A phenylalanine on a helix, set beside strands rich in isoleucine, is the most distinctive residue of this site on a single-stranded DNA-binding protein from Trichomonascaceae. The binder directed against it is a nanobody of 124 residues.

Target sequence: MLKTFARSFSSTSKRADLAKFTAIGRIGSDIEISTSKNNVQYVRYPLAVQTTKSETSWFNITVFDERAIDFMSQYLNRGSTVYVEADASMSNYTSTAGENRHSLQLVQSTISPIIYRNKREDVEGEANAEA

Starting nanobody sequence: QVQLQESGGGLVQAGGSLRLSCATSTHISSFIWAAWFRQAPGKEREFVAVLVISTGLTDYANSVKNRFTISRDNAKNTVYLQMNSLKPEDTAVYYCAAWSPRYSSSSNPYSPNWGQGTQVTVSS

Structure prediction before any mutation:
């Protein structure tokens, strides 16, 4: 029993496992604050990332950090270009039909806006937004 | 604390060219992105160009596409804006900005560090 436990904590490993997502992309929706059933505020937004000349990948990013939520809700809009880092994991769950499902979970750890958009400026030809 | 210093502004005739420089006080590779913005009198500051240091990708405001080029010189820790076919509406103070998790604005971690600006004036 103890020997198996001790092997799980090898002293030769100086690094924790790491799964990070990094991207530059465009926010695909208005920023809206949601509340979980446990009364935790969060933001969940789609990030559009052009991965080839003809393909856009969409990633759902979840934000729990209160300072980031306050900043994003006040200053970032659909169409803003942002640099994002997120912690990546796979969520496993059973659907209502009893099927096993897997989804990529991305929890934002860093955001840096590059290009701001005003809500009225997601119309073609409008002036740039600013923070 | 990171310092950004712009240079290369001045007076130029319409149709002419200028190259702006932005010297950084730290290694250019320590930034995630660097960019140029501009502000004309009575107008809000607007985006001009961005360079993503890690990938080399660039993007431009529509008003400057095919006339302006953002680039860098790692050995000189400098970001450039080559401005060709200049128009009177390009007249503005041009600002350099650069951001990384380590080197953001001291008062706002979401904002980049800014230079002091350099005046570009395009006469007709």
């Amino acid at each position: 029993m103890l020997k198996t436990f001790a092997r799980s904590f090898s002293s030769t490993s100086k690094r924790a496992d790491l799964a990070k997502f990094t991207a530059i992309g465009r926010i695909g929706s208005d920023i809206e604050i949601s509340t979980s059933k446990n009364n935790v505020q969060y933001v969940r937004y789609p990030l559009a990332v052009q991965t080839t000349k003809s393909e856009t990948s969409w990633f759902n990013i979840t934000v729990f950090d209160e300072r980031a939520i306050d900043f994003m809700s006040q200053y970032l809009n659909r169409g803003s270009t942002v640099y994002v880092e997120a912690d990546a994991s796979m969520s496993n769950y059973t659907s209502t039909a009893g099927e096993n499902r897997h989804s990529l979970q991305l929890v934002q750890s860093t955001i840096s806006p590059i290009i701001y958009r005003n809500k009225r400026e997601d119309v073609e030809g409008e002036a740039n937004a600013e923070a | 604390q990171v310092q950004l210093q712009e240079s290369g502004g001045g007076l130029v005739q319409a149709g002419g060219s200028l190259r702006l420089s932005c010297a950084t006080s730290t290694h250019i590779s320590s930034f995630i992105w660097a960019a140029w913005f501009r502000q004309a009198p009575g107008k809000e500051r607007e985006f001009v160009a961005v360079l993503v240091i890690s990938t080399g990708l660039t993007d431009y405001a529509n008003s400057v596409k095919n006339r302006f080029t953002i680039s860098r010189d790692n050995a000189k820790n400098t970001v450039y804006l080559q401005m060709n076919s200049l128009k009177p509406e390009d007249t503005a103070v041009y600002y350099c900005a650069a951001w990384s998790p380590r080197y953001s604005s001291s008062s706002n971690p979401y904002s980049p560090n800014w230079g002091q600006g350099t005046q570009v004036t395009v006469s007709s």

All structures are computed rather than measured, as is every judgement that an edit strengthens, weakens or preserves binding. Numbering is sequential along each chain and follows no antibody scheme.

In the starting model, the nanobody's Y110 lies against that phenylalanine, F71. Its I32, W33 and W99 cover the target's strands around Y83, S112 and I114, while its F47, V50 and V52 meet target I115, I114 and I24, respectively. Each variant is made from, and compared with, the best design so far, called the working design.

The first variant carries Y110R in CDR3, replacing a tyrosine that rests against target F71 and I111 and hydrogen-bonds to the backbone of A68. In the presence of Y110R, predicted binding appears diminished. No reliable pose emerges, plausibly because a charged side chain suits this nonpolar patch poorly. The edit is dropped.

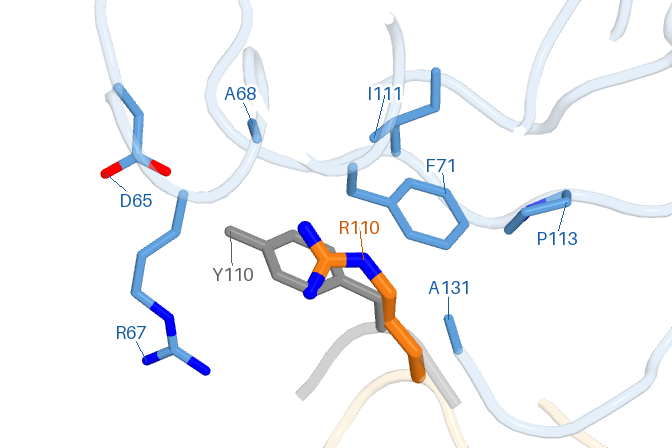
Y110R is shown with the old side chain in gray, the new one in orange, and target residues, including A68, F71 and I111, in blue. Only one of the repeated predictions is pictured each time, with dashes for its possible hydrogen bonds; the description keeps to bonds found in a majority of the models.

Y110G removes the same side chain from target A68, F71 and I111 altogether. The substitution is predicted to reduce affinity and is not kept. Glycine makes only a backbone hydrogen bond to target S112, which apparently does not repay the lost packing.

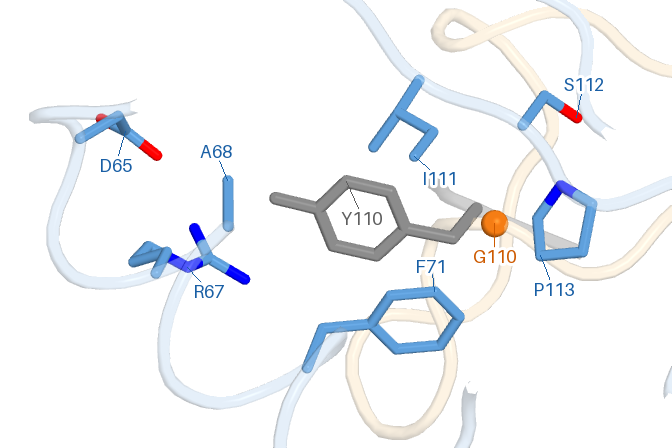
Y110G is shown near target A68, F71, I111 and S112.

Another variant combines I32M, at a CDR1 residue lying against target Y83, with Y110L at the F71 patch. Modelled binding after these edits is worse than that of the working design, which stands. The nanobody cannot be placed with confidence, and the loss cannot be assigned to either edit alone.

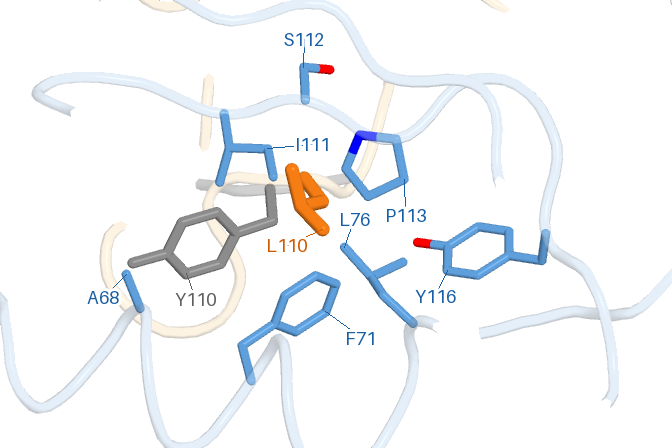
Y110L is laid onto the earlier design's pose, near target A68, F71 and I111.

Y110W offers target A68, F71 and I111 a larger ring in place of the tyrosine. With this edit, predicted binding appears essentially unaffected, and tyrosine is retained. In a shifted pose, tryptophan lies against target R67, A68, F71 and I111 without the hydrogen bond, so broader packing may make up for the missing polar contact.

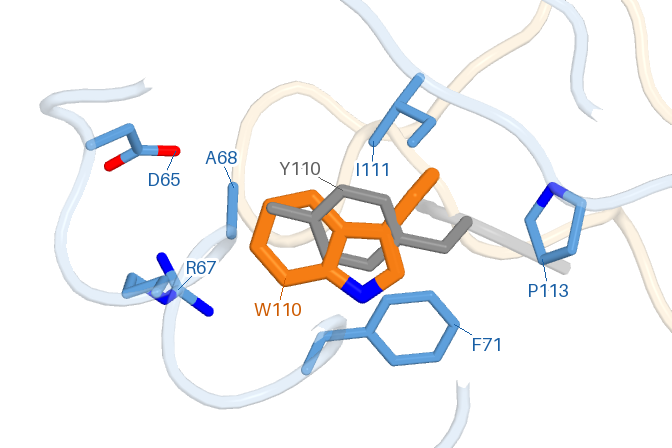
Y110W is shown with target R67, A68, F71 and I111.

S54R changes a CDR2 serine with no stable target contact, and is paired with W99S, which removes a CDR3 ring from target Y83, T110 and S112. The two substitutions greatly enhance predicted affinity, and this variant becomes the working design. R54 forms a salt bridge with target E85, whereas S99 only grazes S112. Elsewhere, the nanobody's R102 also pairs with E85, its I32 reaches target S112, and its framework F37 meets target I115. Charge pairing may help, or removing the bulky ring may let the nanobody settle onto the strands, but neither edit is tested alone.

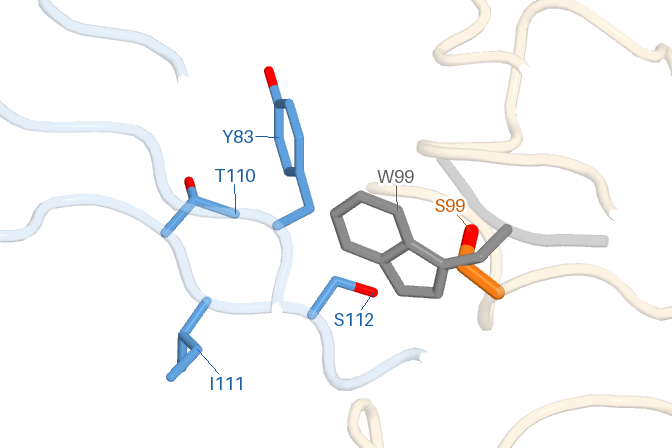
W99S is shown with target Y83, T110, I111 and S112.

W33D and Y110I are then made together. In CDR1, W33 hydrogen-bonds to target S112 and covers P113 and I114. The nanobody's Y110 now lies against target F71, I111 and P113, with a backbone hydrogen bond to Y116. Computed binding after these edits is far worse than that of the working design, and both are discarded. No dependable pose is found. A carboxylate beside nonpolar residues is probably costly, although the isoleucine may contribute to the loss.

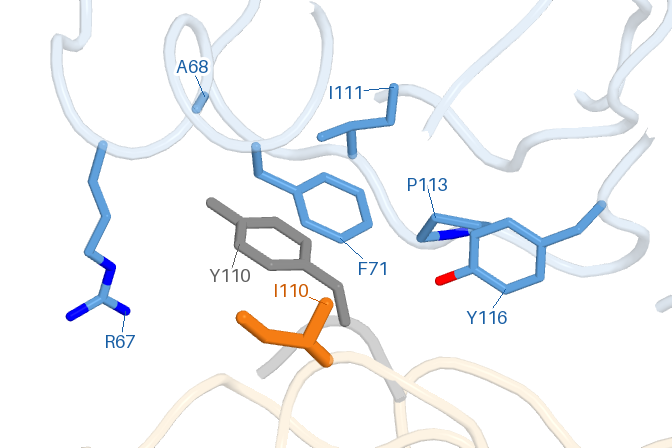
Y110I is laid onto the earlier design's pose, beside target F71, I111, P113 and Y116.

T55V exchanges a hydroxyl for a methyl group at a CDR2 position with no lasting target contact. In its presence, predicted binding appears diminished, so threonine stays. Valine brushes target Y83, and the nanobody's W33 gains a hydrogen bond to the backbone of target P113, but its L57 leaves target I24 and its R102 parts from target E85. The cost may therefore be indirect, arising from how the loop sits.

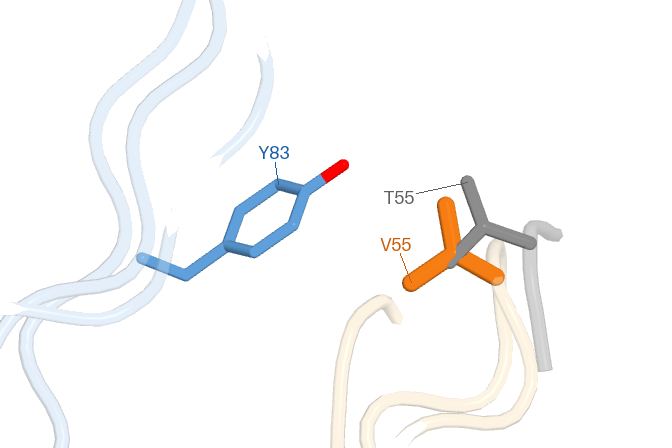
T55V is shown beside target Y83.

I32P replaces a residue resting on target Y83 and S112, while the accompanying Y110T takes the ring away from target F71, I111 and P113. These substitutions sharply reduce predicted affinity and are not carried forward. There is no trustworthy pose to inspect. Proline may distort CDR1 and threonine may cover the nonpolar patch poorly, but the two effects cannot be separated.

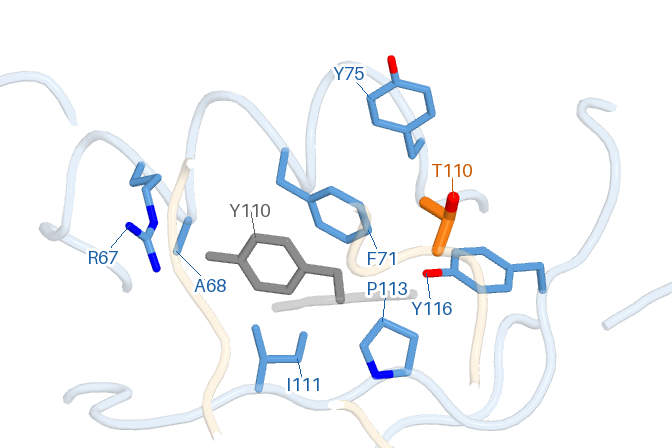
Y110T is laid onto the earlier design's pose, near target F71, I111, P113 and Y116.

S99L enlarges the serine that skims target S112, and Y110W, in the same variant, enlarges the ring against target F71, I111 and P113. Modelled binding is worse than that of the working design, which is kept. L99 makes only glancing contact with target S112 and P113, and W110 holds the tyrosine's contacts except I111. Despite some gains elsewhere, the nanobody's I32 loses target Y83 and S112, and its W33 trades the hydrogen bond to S112 for one to the P113 backbone. Because Y110W alone is neutral in the starting design, suspicion falls on the leucine, though the backgrounds differ.

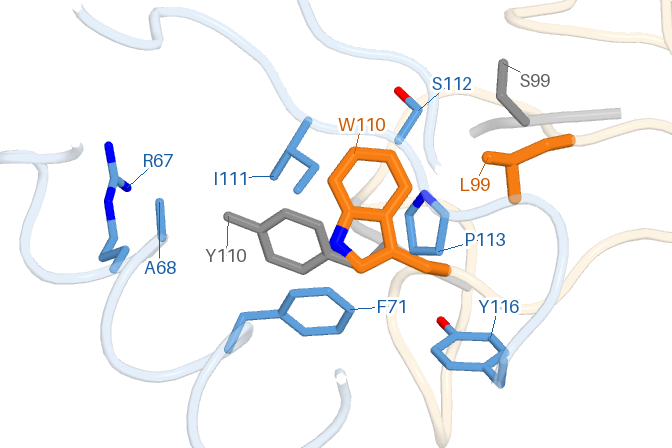
Y110W and S99L are shown with target F71, I111, S112, P113 and Y116.

R102T replaces the CDR3 arginine that forms a salt bridge with target E85. In the presence of R102T, predicted binding appears little changed, and arginine remains. Threonine finds no steady partner, but the nanobody's T55 and L57 reach target T22, and its W33 bonds to the backbone of target P113. Either the salt bridge contributes little, as is common for exposed ion pairs, or the new contacts offset its loss.

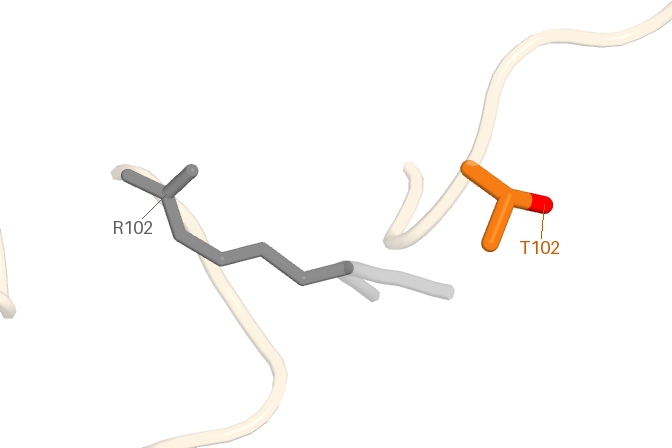
R102T is shown with the old binder laid onto the new pose and no target residue close enough to be drawn.

W33L puts an aliphatic side chain in place of the indole that bonds to target S112 and covers P113 and I114. The substitution greatly reduces predicted affinity and is rejected. Leucine still touches target Y83, S112 and I114, but its side chain cannot form a hydrogen bond. The nanobody also loses the F37 contact with target I115, the R102 salt bridge, and the Y110 backbone bond to target Y116. Tryptophan thus seems to position much of the interface by combining a broad face with a hydrogen-bond donor.

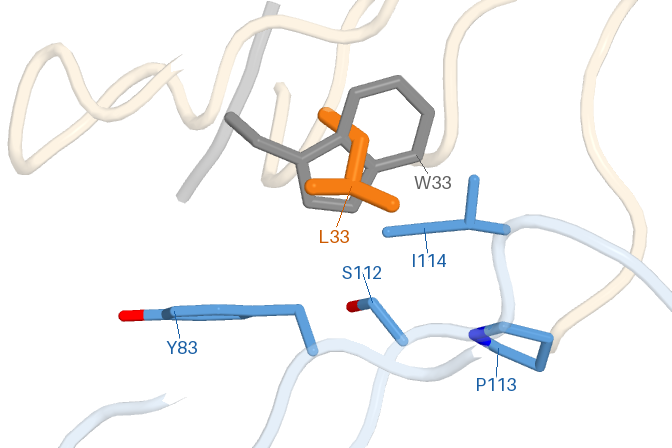
W33L is shown with target Y83, S112, P113 and I114.

Y110V sets a small branched residue where the ring meets target F71, I111 and P113. Computed binding after this edit is on par with that of the working design, which is unchanged. Valine keeps only the backbone hydrogen bond to target Y116. The pose shifts and the R102 salt bridge opens, while the nanobody's T55 and L57 meet target T22 and its W33 bonds to the backbone of target P113. The ring appears dispensable here, perhaps because the new pose compensates.

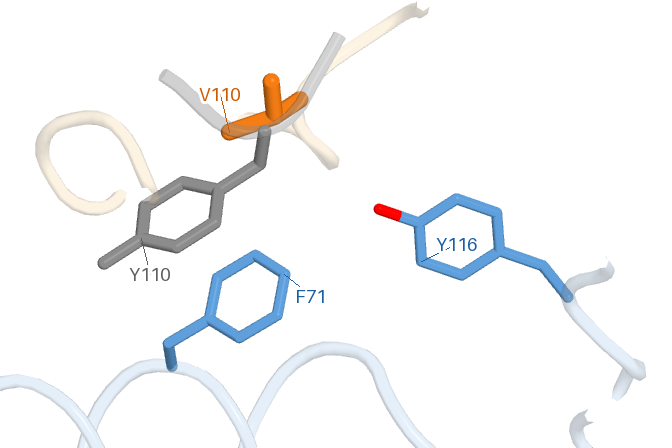
Y110V is shown near target F71 and Y116, with the old binder laid onto the new pose.

P112A alters a CDR3 proline that lightly touches target Y116. In its presence, predicted binding appears enhanced, and the variant becomes the working design. Alanine has no persistent target contact, so contacts do not explain the gain. Releasing the proline's backbone constraint may let the loop sit more comfortably.

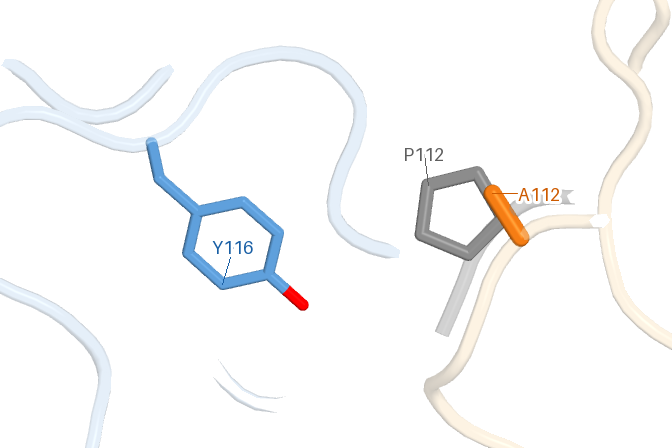
P112A is shown beside target Y116.

T55V is next combined with Y110F. At this stage T55 grazes target Y83, and Y110 again hydrogen-bonds to the backbone of target A68 while covering F71, I111 and P113. The substitutions reduce predicted affinity, and neither is kept. Valine still only grazes Y83, phenylalanine lies against target R67, A68, F71 and I111 without the hydrogen bond, and the nanobody's R54 regains a lapsed salt bridge with target E85. The missing tyrosine hydroxyl may matter, but T55V, unfavorable alone in an earlier background, could account for the loss.

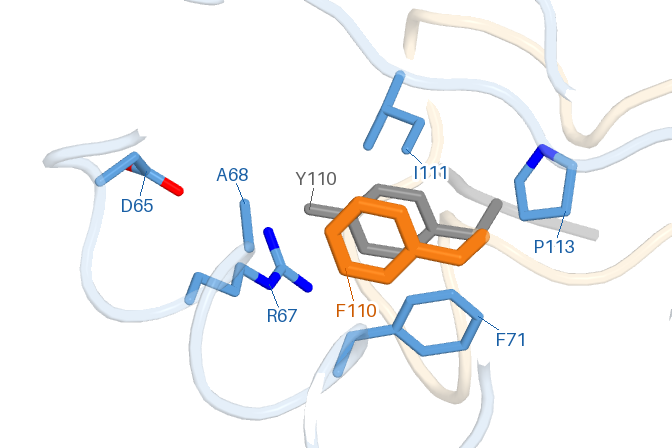
Y110F is shown with target R67, A68, F71 and I111.

T55L and S99T add bulk at positions that just reach target Y83 and S112, respectively. Modelled binding after these edits is far worse than that of the working design, and both are dropped. Leucine settles against target T22 and Y83, while threonine remains marginal at S112. The pose shifts, and the nanobody loses its R102 salt bridge, its P109 contact with target R67 and its Y110 hydrogen bond to target A68. Extra bulk at either position may lever CDR3 out of place.

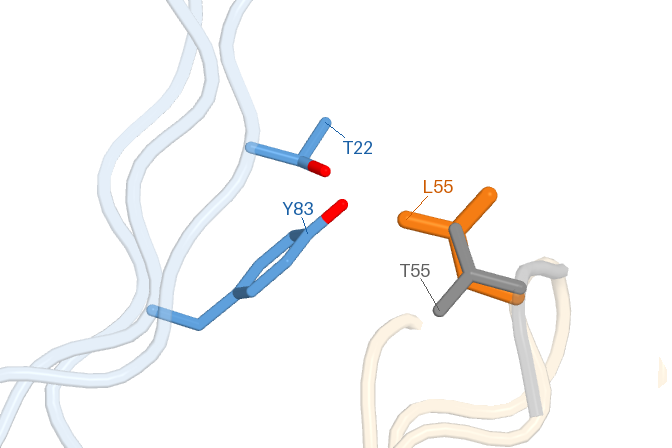
T55L is shown with target T22 and Y83.

The best design overall carries S54R, W99S and P112A. It is predicted to bind far better than the starting nanobody, and its interface is modelled with moderate confidence.

Final nanobody sequence: QVQLQESGGGLVQAGGSLRLSCATSTHISSFIWAAWFRQAPGKEREFVAVLVIRTGLTDYANSVKNRFTISRDNAKNTVYLQMNSLKPEDTAVYYCAASSPRYSSSSNPYSANWGQGTQVTVSS

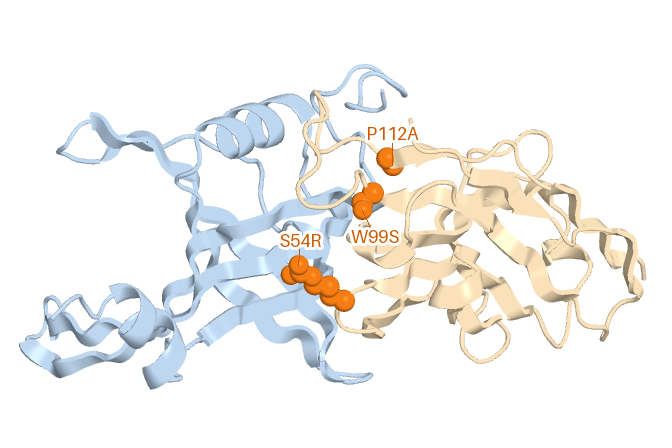
The whole final complex is shown with the target in pale blue, the binder in pale orange, and the side chains that differ from the start as orange spheres.

The predictions favor a binder that lays a largely nonpolar surface across the target's strands. Tryptophan at binder position 33 is central, bonding to target S112 and covering I114. Around it, the binder's I32 meets target Y83 and S112, its F37 and F47 meet I115, its V50 meets I114, and its V52 and L57 meet I24. At the target's F71 patch, tyrosine at binder position 110 supplies both packing and a hydrogen bond, although tryptophan and valine are each tolerated with a shift in pose. Arginine near target E85 is compatible with good predicted binding, but the binder's R102 is replaceable and its R54 makes no steady salt bridge in the final model.

The predictions also favor serine at binder position 99, introduced together with arginine at 54, along with threonine at 55 and alanine at 112. They argue against arginine or glycine at 110, nonpolar replacements at 55 and, more tentatively, renewed bulk at 99 or changes at 32. Most clearly, they argue against giving up the tryptophan at 33.